Shaping a minibinder for an ABM domain-containing protein

How can a small helical protein grip a surface where oily side chains lie among lysines and glutamates? Covering nonpolar atoms is favorable, but taking water away from a charge carries a cost. That is the problem posed by a largely helical site on an ABM domain-containing protein from an Acidimicrobiaceae bacterium. Every structure and outcome here is a computer prediction, untested by experiment.

The target sequence: MTKKIRFWAEYDVKPGCIDQLREVVQQQSRWAEDGEPGSLAMNWYLSPDGSRLYTFATEEDMDATWFHSKRWSENPFAEPFGELVETRRMCMYGPIDDKYKELMSKAGIEIEYFEWLTGFDRQTN

The starting binder, 64 residues long: SKEKIARILALLLFAPFFRYFASDDDDDDEKEKLKAETKAVARKLLKVTGGSSKHAKSILSYLN

Co-folded model of the target and the binder:
Amino acid sequence: MTKKIRFWAEYDVKPGCIDQLREVVQQQSRWAEDGEPGSLAMNWYLSPDGSRLYTFATEEDMDATWFHSKRWSENPFAEPFGELVETRRMCMYGPIDDKYKELMSKAGIEIEYFEWLTGFDRQTN
Amino acid sequence: SKEKIARILALLLFAPFFRYFASDDDDDDEKEKLKAETKAVARKLLKVTGGSSKHAKSILSYLN
Repeated sequence: MTKKIRFWAEYDVKPGCIDQLREVVQQQSRWAEDGEPGSLAMNWYLSPDGSRLYTFATEEDMDATWFHSKRWSENPFAEPFGELVETRRMCMYGPIDDKYKELMSKAGIEIEYFEWLTGFDRQTN
Repeated sequence: SKEKIARILALLLFAPFFRYFASDDDDDDEKEKLKAETKAVARKLLKVTGGSSKHAKSILSYLN
């Protein structure tokens, strides 16, 4: 069983915002990379026509997940990001503790949760 | 704009609420400070949104 927590989100991108979106998302990614050592990966993917944005991220464990979520609540790029997108769906994968689920529920943040079934991660360093 | 202000207030709401929720039950002074701060921001968010913020409603329901 892995301790890793994965996050997936789907966003609609507002028309005419692609250049602004690329800049803001790059800023968010660097901000996470610079300050969140337990966030093992954060990648953003754009549909060919630029209308849909997806993110897939990996936290090393539940402690890293709490650290990221607390830090992300103070993300200086969150407001400009929110001007450019609409959130369609948020999913989390792995052994997410009940307190975290309760926090998201009480904050009115809708997340679909999925338990780990099987798999592996290769060690690369 | 009111929409931009609402987005900013929602962000200002989440930070103290996440800290309140994560704080130790034994740190009564910090927990009460975070609770009061969270409630104040949630009420402001409701005022700006005309009572329609689901985040503010849900958080106030939990804290009250």

At the start, the binder's first helix supplies much of the interface. Its Lys4, Arg7, Ile8 and Leu11 meet the target around Glu79 and Glu83. Its Phe14, Phe17, Phe18 and Phe21 cover a patch including target Leu103, Ala107 and Ile109, while its third helix runs beside target Lys106 through Ile109. Each design is made from, and compared with, the best so far, called the reference.

Q: What does K4Q/R7Y/F21V do in the binder's first helix?

A: Predicted affinity decreases sharply. Binder Lys4 and Arg7 originally form salt bridges with target glutamates, and Phe21 rests against target Lys99, Glu102 and Leu103. The model cannot place the mutant reliably, so lost charge pairing and reduced nonpolar cover are only plausible causes.

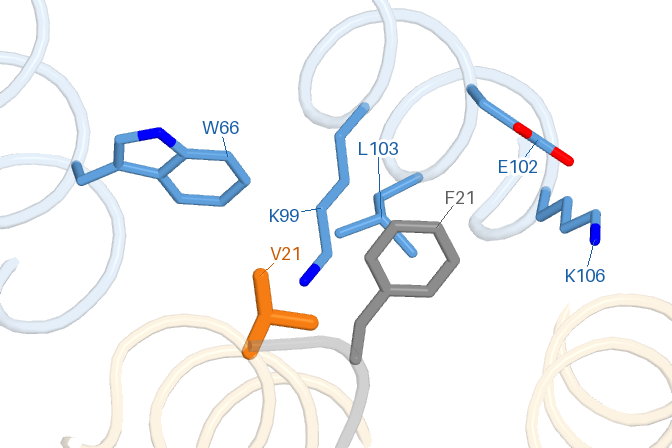
F21V is shown near target Lys99, Glu102 and Leu103, with the old side chain gray, the new one orange and target residues blue. The close-ups each come from a single predicted structure, whose polar contacts are dashed; a bond that most other predictions lack is treated as absent in the text.

Q: How does D29E, in the second helix, fare?

A: Predicted binding is essentially unchanged, and the starting design remains the reference. The side chain lengthens and keeps its charge, but neither version holds a contact with the target.

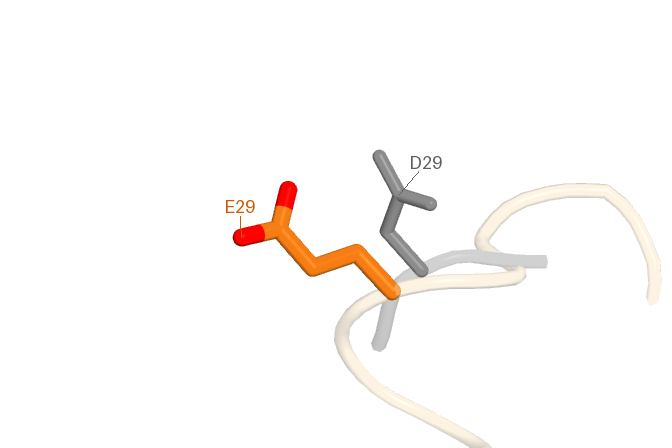
D29E is shown, with no target residue close enough to draw.

Q: What happens with H55M, in the third helix?

A: This design is more likely to bind, by the model, and becomes the reference. Binder His55 hydrogen-bonds to the backbone of target Ala107 and Gly108, whereas methionine only brushes target Ala107 and Ile109. Elsewhere, binder Phe14 gains target Ser73, and binder Phe18 trades target Met104 for Trp66 and Lys70. The benefit may therefore come from a resettling of the first helix.

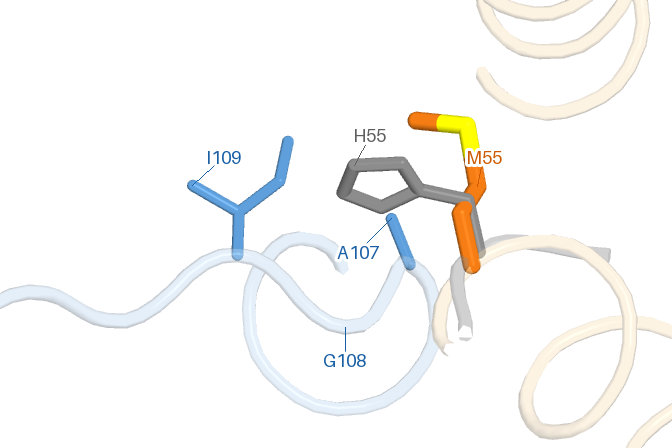
H55M appears beside target Ala107, Gly108 and Ile109.

Q: What follows from K4N/L11R/R19Y?

A: Predicted binding is reduced. Binder Leu11 sits against target Ala78 and Glu79, which arginine merely grazes. Binder Asn4 hydrogen-bonds to target Glu83 in place of a salt bridge, and binder Arg7 loses its salt bridges. These losses may outweigh the contacts that binder Tyr19 makes with target Lys70 and Glu74.

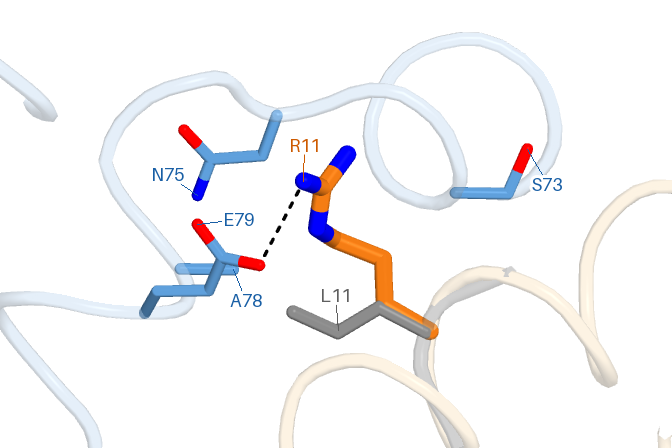
L11R is drawn with target Ser73, Asn75, Ala78 and Glu79.

Q: How does R7M/A22M/S58K compare with the reference?

A: Predicted affinity decreases. Binder Met7 still lies along target Glu79, Gly82 and Glu83, but cannot form arginine's salt bridges. Binder Lys58 touches target Gly108 but gives up serine's hydrogen bond to the target Lys106 backbone. The lost polar pairings probably matter more than the closer fit of binder Met22 against target Trp66 and Lys99.

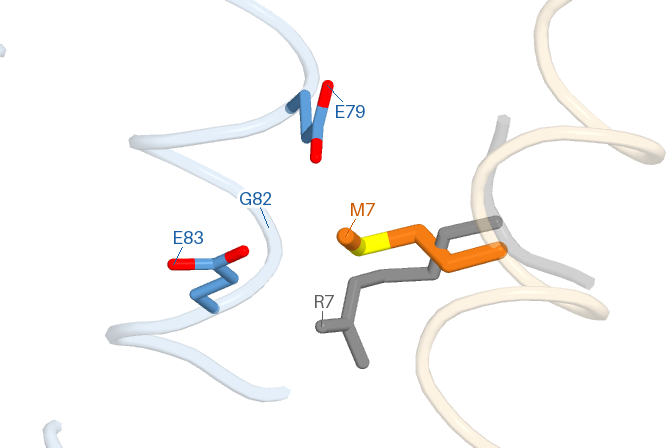
R7M is shown by target Glu79, Gly82 and Glu83.

Q: What is the effect of L11I/E37Q/K54R?

A: Predicted binding is improved, and all three mutations carry forward. Binder Ile11 keeps leucine's contacts with target Ala78 and Glu79. Binder Arg54 preserves lysine's salt bridge to target Glu110 and also leans on target Gly108, while binder position 37 stays off the interface. Arginine's broad, flat end may suit this target loop, though its contribution is not isolated.

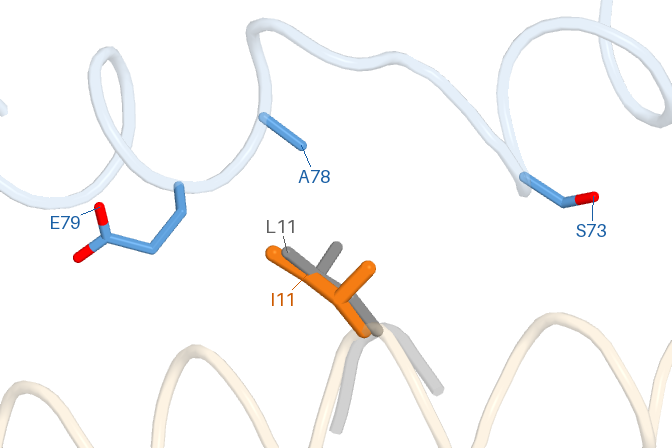
L11I appears with target Ser73, Ala78 and Glu79.

Q: What comes of A22T/D25E/D28G?

A: Predicted affinity increases, making this the new reference. Binder Ala22 only skims target Trp66 and Lys99, whereas the larger threonine settles against the tryptophan. Binder positions 25 and 28 have no lasting target contact before or after. Added packing is a reasonable explanation, but an effect on the binder's loop and second helix is also possible.

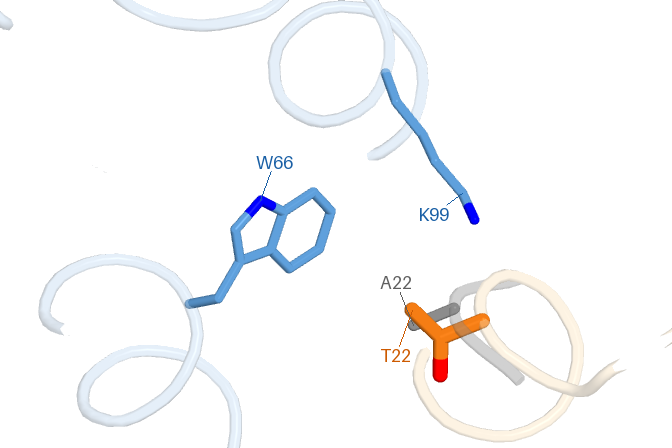
A22T is drawn beside target Trp66 and Lys99.

Q: What does S52K do in a binder loop?

A: The design is about as likely to bind, by the model, so the reference stays. Neither serine nor lysine engages the target steadily, leaving the added charge without a partner there.

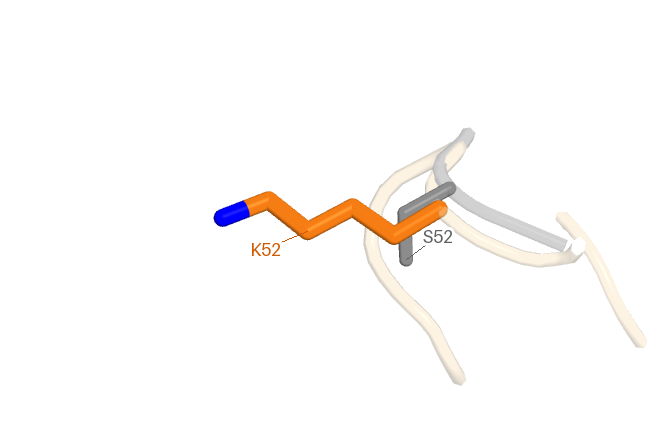
S52K is shown, with no target residue within drawing range.

Q: How does the model respond to A15H/F18V/M55F?

A: Predicted binding is greatly reduced. Binder Phe18 spans target Trp66, Ser69, Lys70 and Leu103, but valine reaches only the latter two. Binder His15 adds a hydrogen bond to target Ser73. Binder Phe55 gains target Ala107, while binder Phe14 loses both that residue and target Met104. An underfilled space at position 18 could be responsible, as could displacement by the larger side chains.

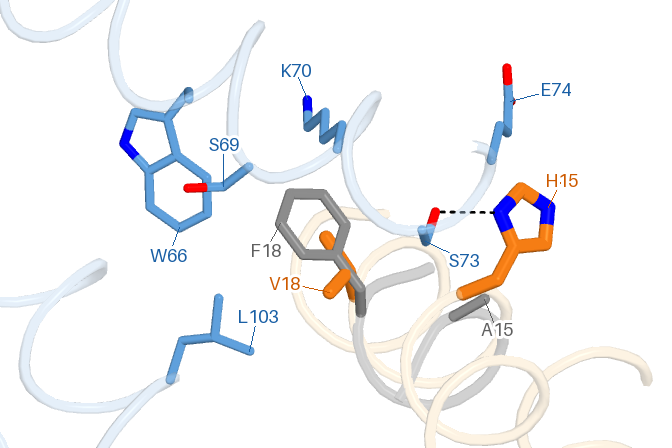
F18V and A15H appear among target Trp66, Ser69, Lys70, Ser73, Glu74 and Leu103.

Q: Where does R19K/D24P/K57R leave the design?

A: Predicted affinity holds roughly level, and the mutations are not kept. Binder Lys19 forms a salt bridge with target Glu74, which arginine hardly reaches, while binder positions 24 and 57 stay clear of the target. The new ion pair may do little more than repay the cost of shedding water.

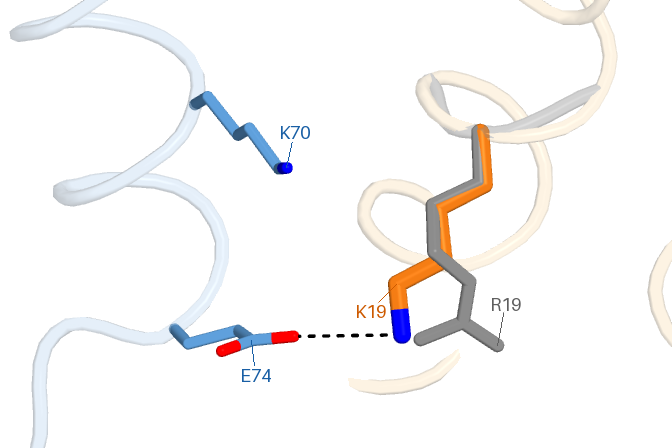
R19K is shown near target Lys70 and Glu74.

Q: What about A36R/R43E/K57R?

A: There is no appreciable change in predicted binding, and the reference stands. These positions in the binder's second and third helices lack stable target contacts in either form, which may explain why even a charge reversal is tolerated.

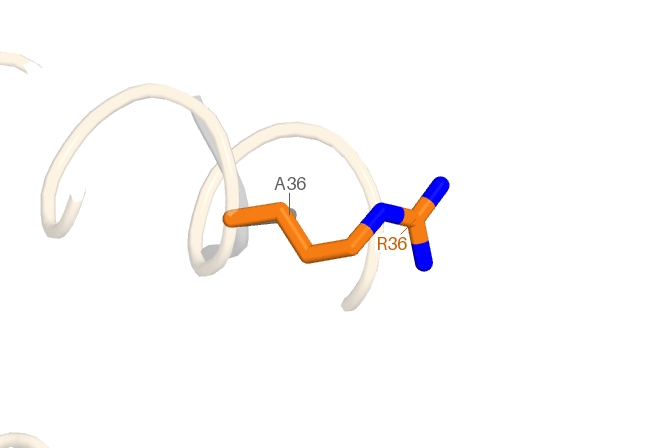
A36R is shown, with no target residue near enough to include.

Q: What results from F18V/F21L/R54K?

A: By the model, this design is far less likely to bind. In the reference, binder Phe18 and Phe21 both cover target Leu103, and binder Arg54 pairs with target Glu110 and hydrogen-bonds to the target Gly108 backbone. No dependable arrangement emerges for the mutant. F18V again accompanies a large drop, suggesting that the ring matters, although other mutations come with it both times.

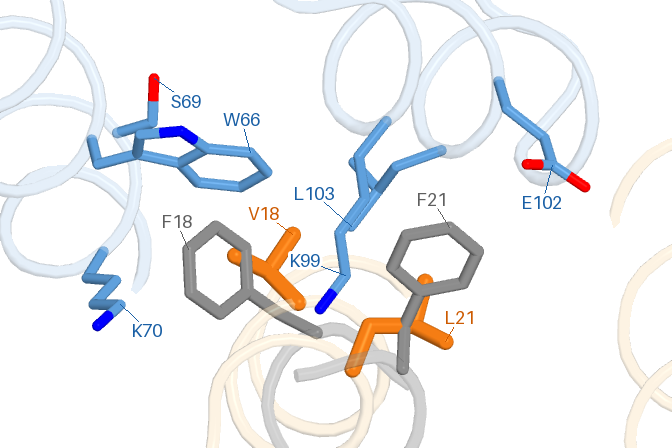
F18V and F21L are drawn with target Trp66, Ser69, Lys70, Lys99, Glu102 and Leu103.

Q: How does E3A, early in the first helix, turn out?

A: Predicted affinity is about the same, and the mutation is set aside. Neither glutamate nor alanine makes a persistent target contact, so this charge appears dispensable.

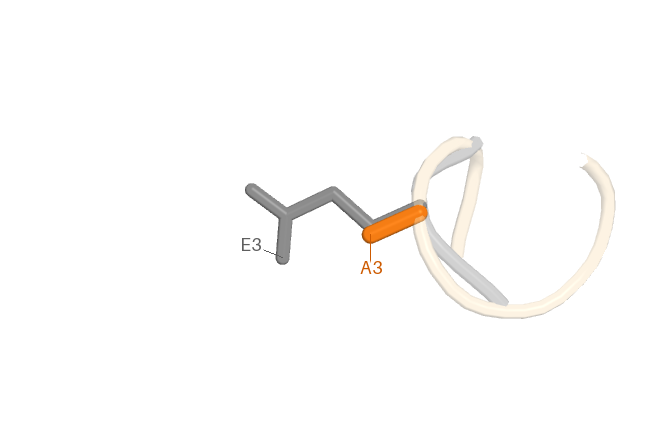
E3A is shown, with no target residue close enough to appear.

Q: What does A10S/D24P/K44A bring?

A: Predicted binding is effectively unchanged, as is the reference. None of these binder positions engages the target steadily, before or after. Binder Ile8 loses its contact with target Glu79, apparently at little cost.

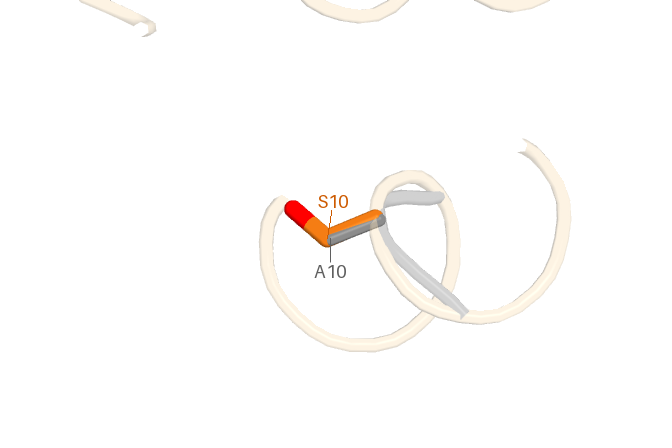
A10S is shown, with the target too distant to draw.

Q: What happens under K4D/F18Q/F21Y?

A: A large decrease in predicted affinity follows. Binder Gln18 hydrogen-bonds to target Ser69 and Ser73 but lacks phenylalanine's contact with target Trp66. Binder Tyr21 keeps the old ring contacts and adds a hydrogen bond to the target Lys99 backbone. Binder Asp4 loses touch with target Glu79, and binder Arg7 loses its salt bridge there. The new hydrogen bonds seem unable to offset lost aromatic burial, an acid placed near target acids, or both.

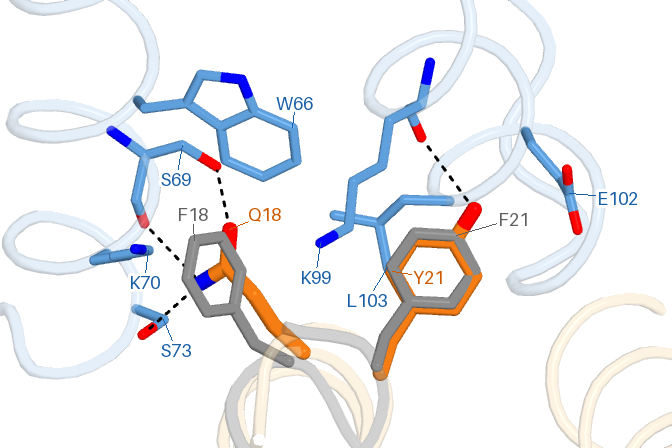
F18Q and F21Y appear with target Trp66, Ser69, Ser73, Lys99 and Leu103.

Q: How does A10S/E30L/R43E fare?

A: The model finds it about equally likely to bind, and the reference is retained. Old and new side chains alike make no sustained target contact, so the changes in polarity and charge probably go unfelt at the interface.

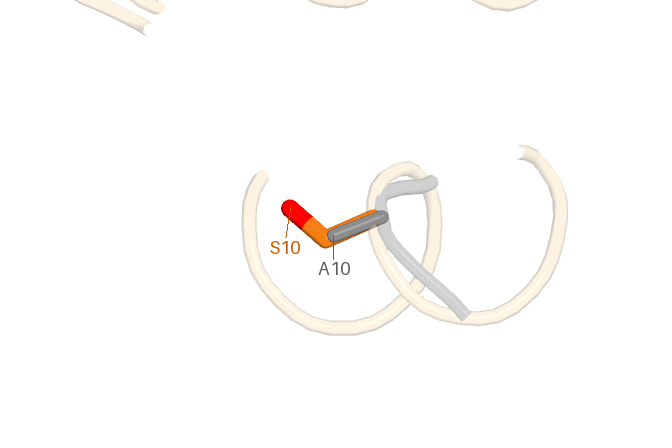
A10S is pictured without target residues, none being close enough.

The best design overall carries L11I/A22T/D25E/D28G/E37Q/K54R/H55M. By the model, it is far more likely to bind than the start, and its interface is predicted with confidence.

Its sequence: SKEKIARILAILLFAPFFRYFTSDEDDGDEKEKLKAQTKAVARKLLKVTGGSSRMAKSILSYLN

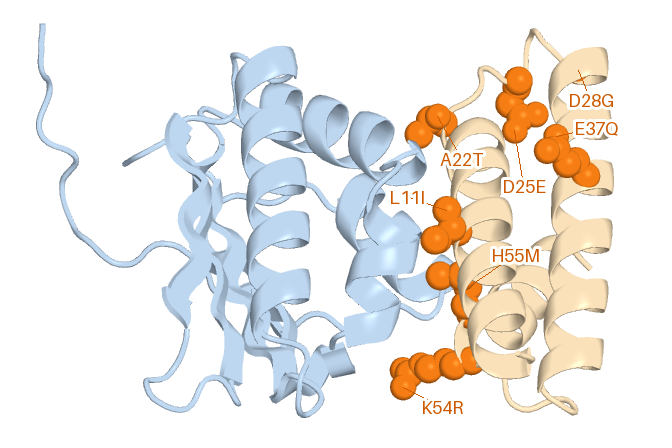
The whole final complex is shown with the target pale blue, the binder pale orange and side chains that differ from the start as orange spheres.

What does this target want from a binder? The predictions favor an aromatic face on the first helix, with binder Phe14, Phe17, Phe18 and Phe21 covering target Trp66, Leu103, Met104, Ala107 and Ile109. Binder Thr22 extends that face against the tryptophan. Toward the acidic patch at target Glu79 and Glu83, they favor positive side chains at binder positions 4 and 7 and a branched nonpolar one at 11.

On the third helix, the predictions favor methionine over histidine at 55, the only gain traced to a single mutation. Binder Arg54 meets target Gly108 and Glu110, while binder Ser58, Ile59 and Tyr62 hold the region around target Lys106.

The predictions argue against shrinking binder Phe18 or Phe21, making position 18 polar, putting a charge at 11, or removing the positive charges at 4 and 7, though each warning rests on combined mutations. Extra hydrogen bonds do not reliably raise predicted affinity, and designs that alter only positions away from the interface leave it about the same.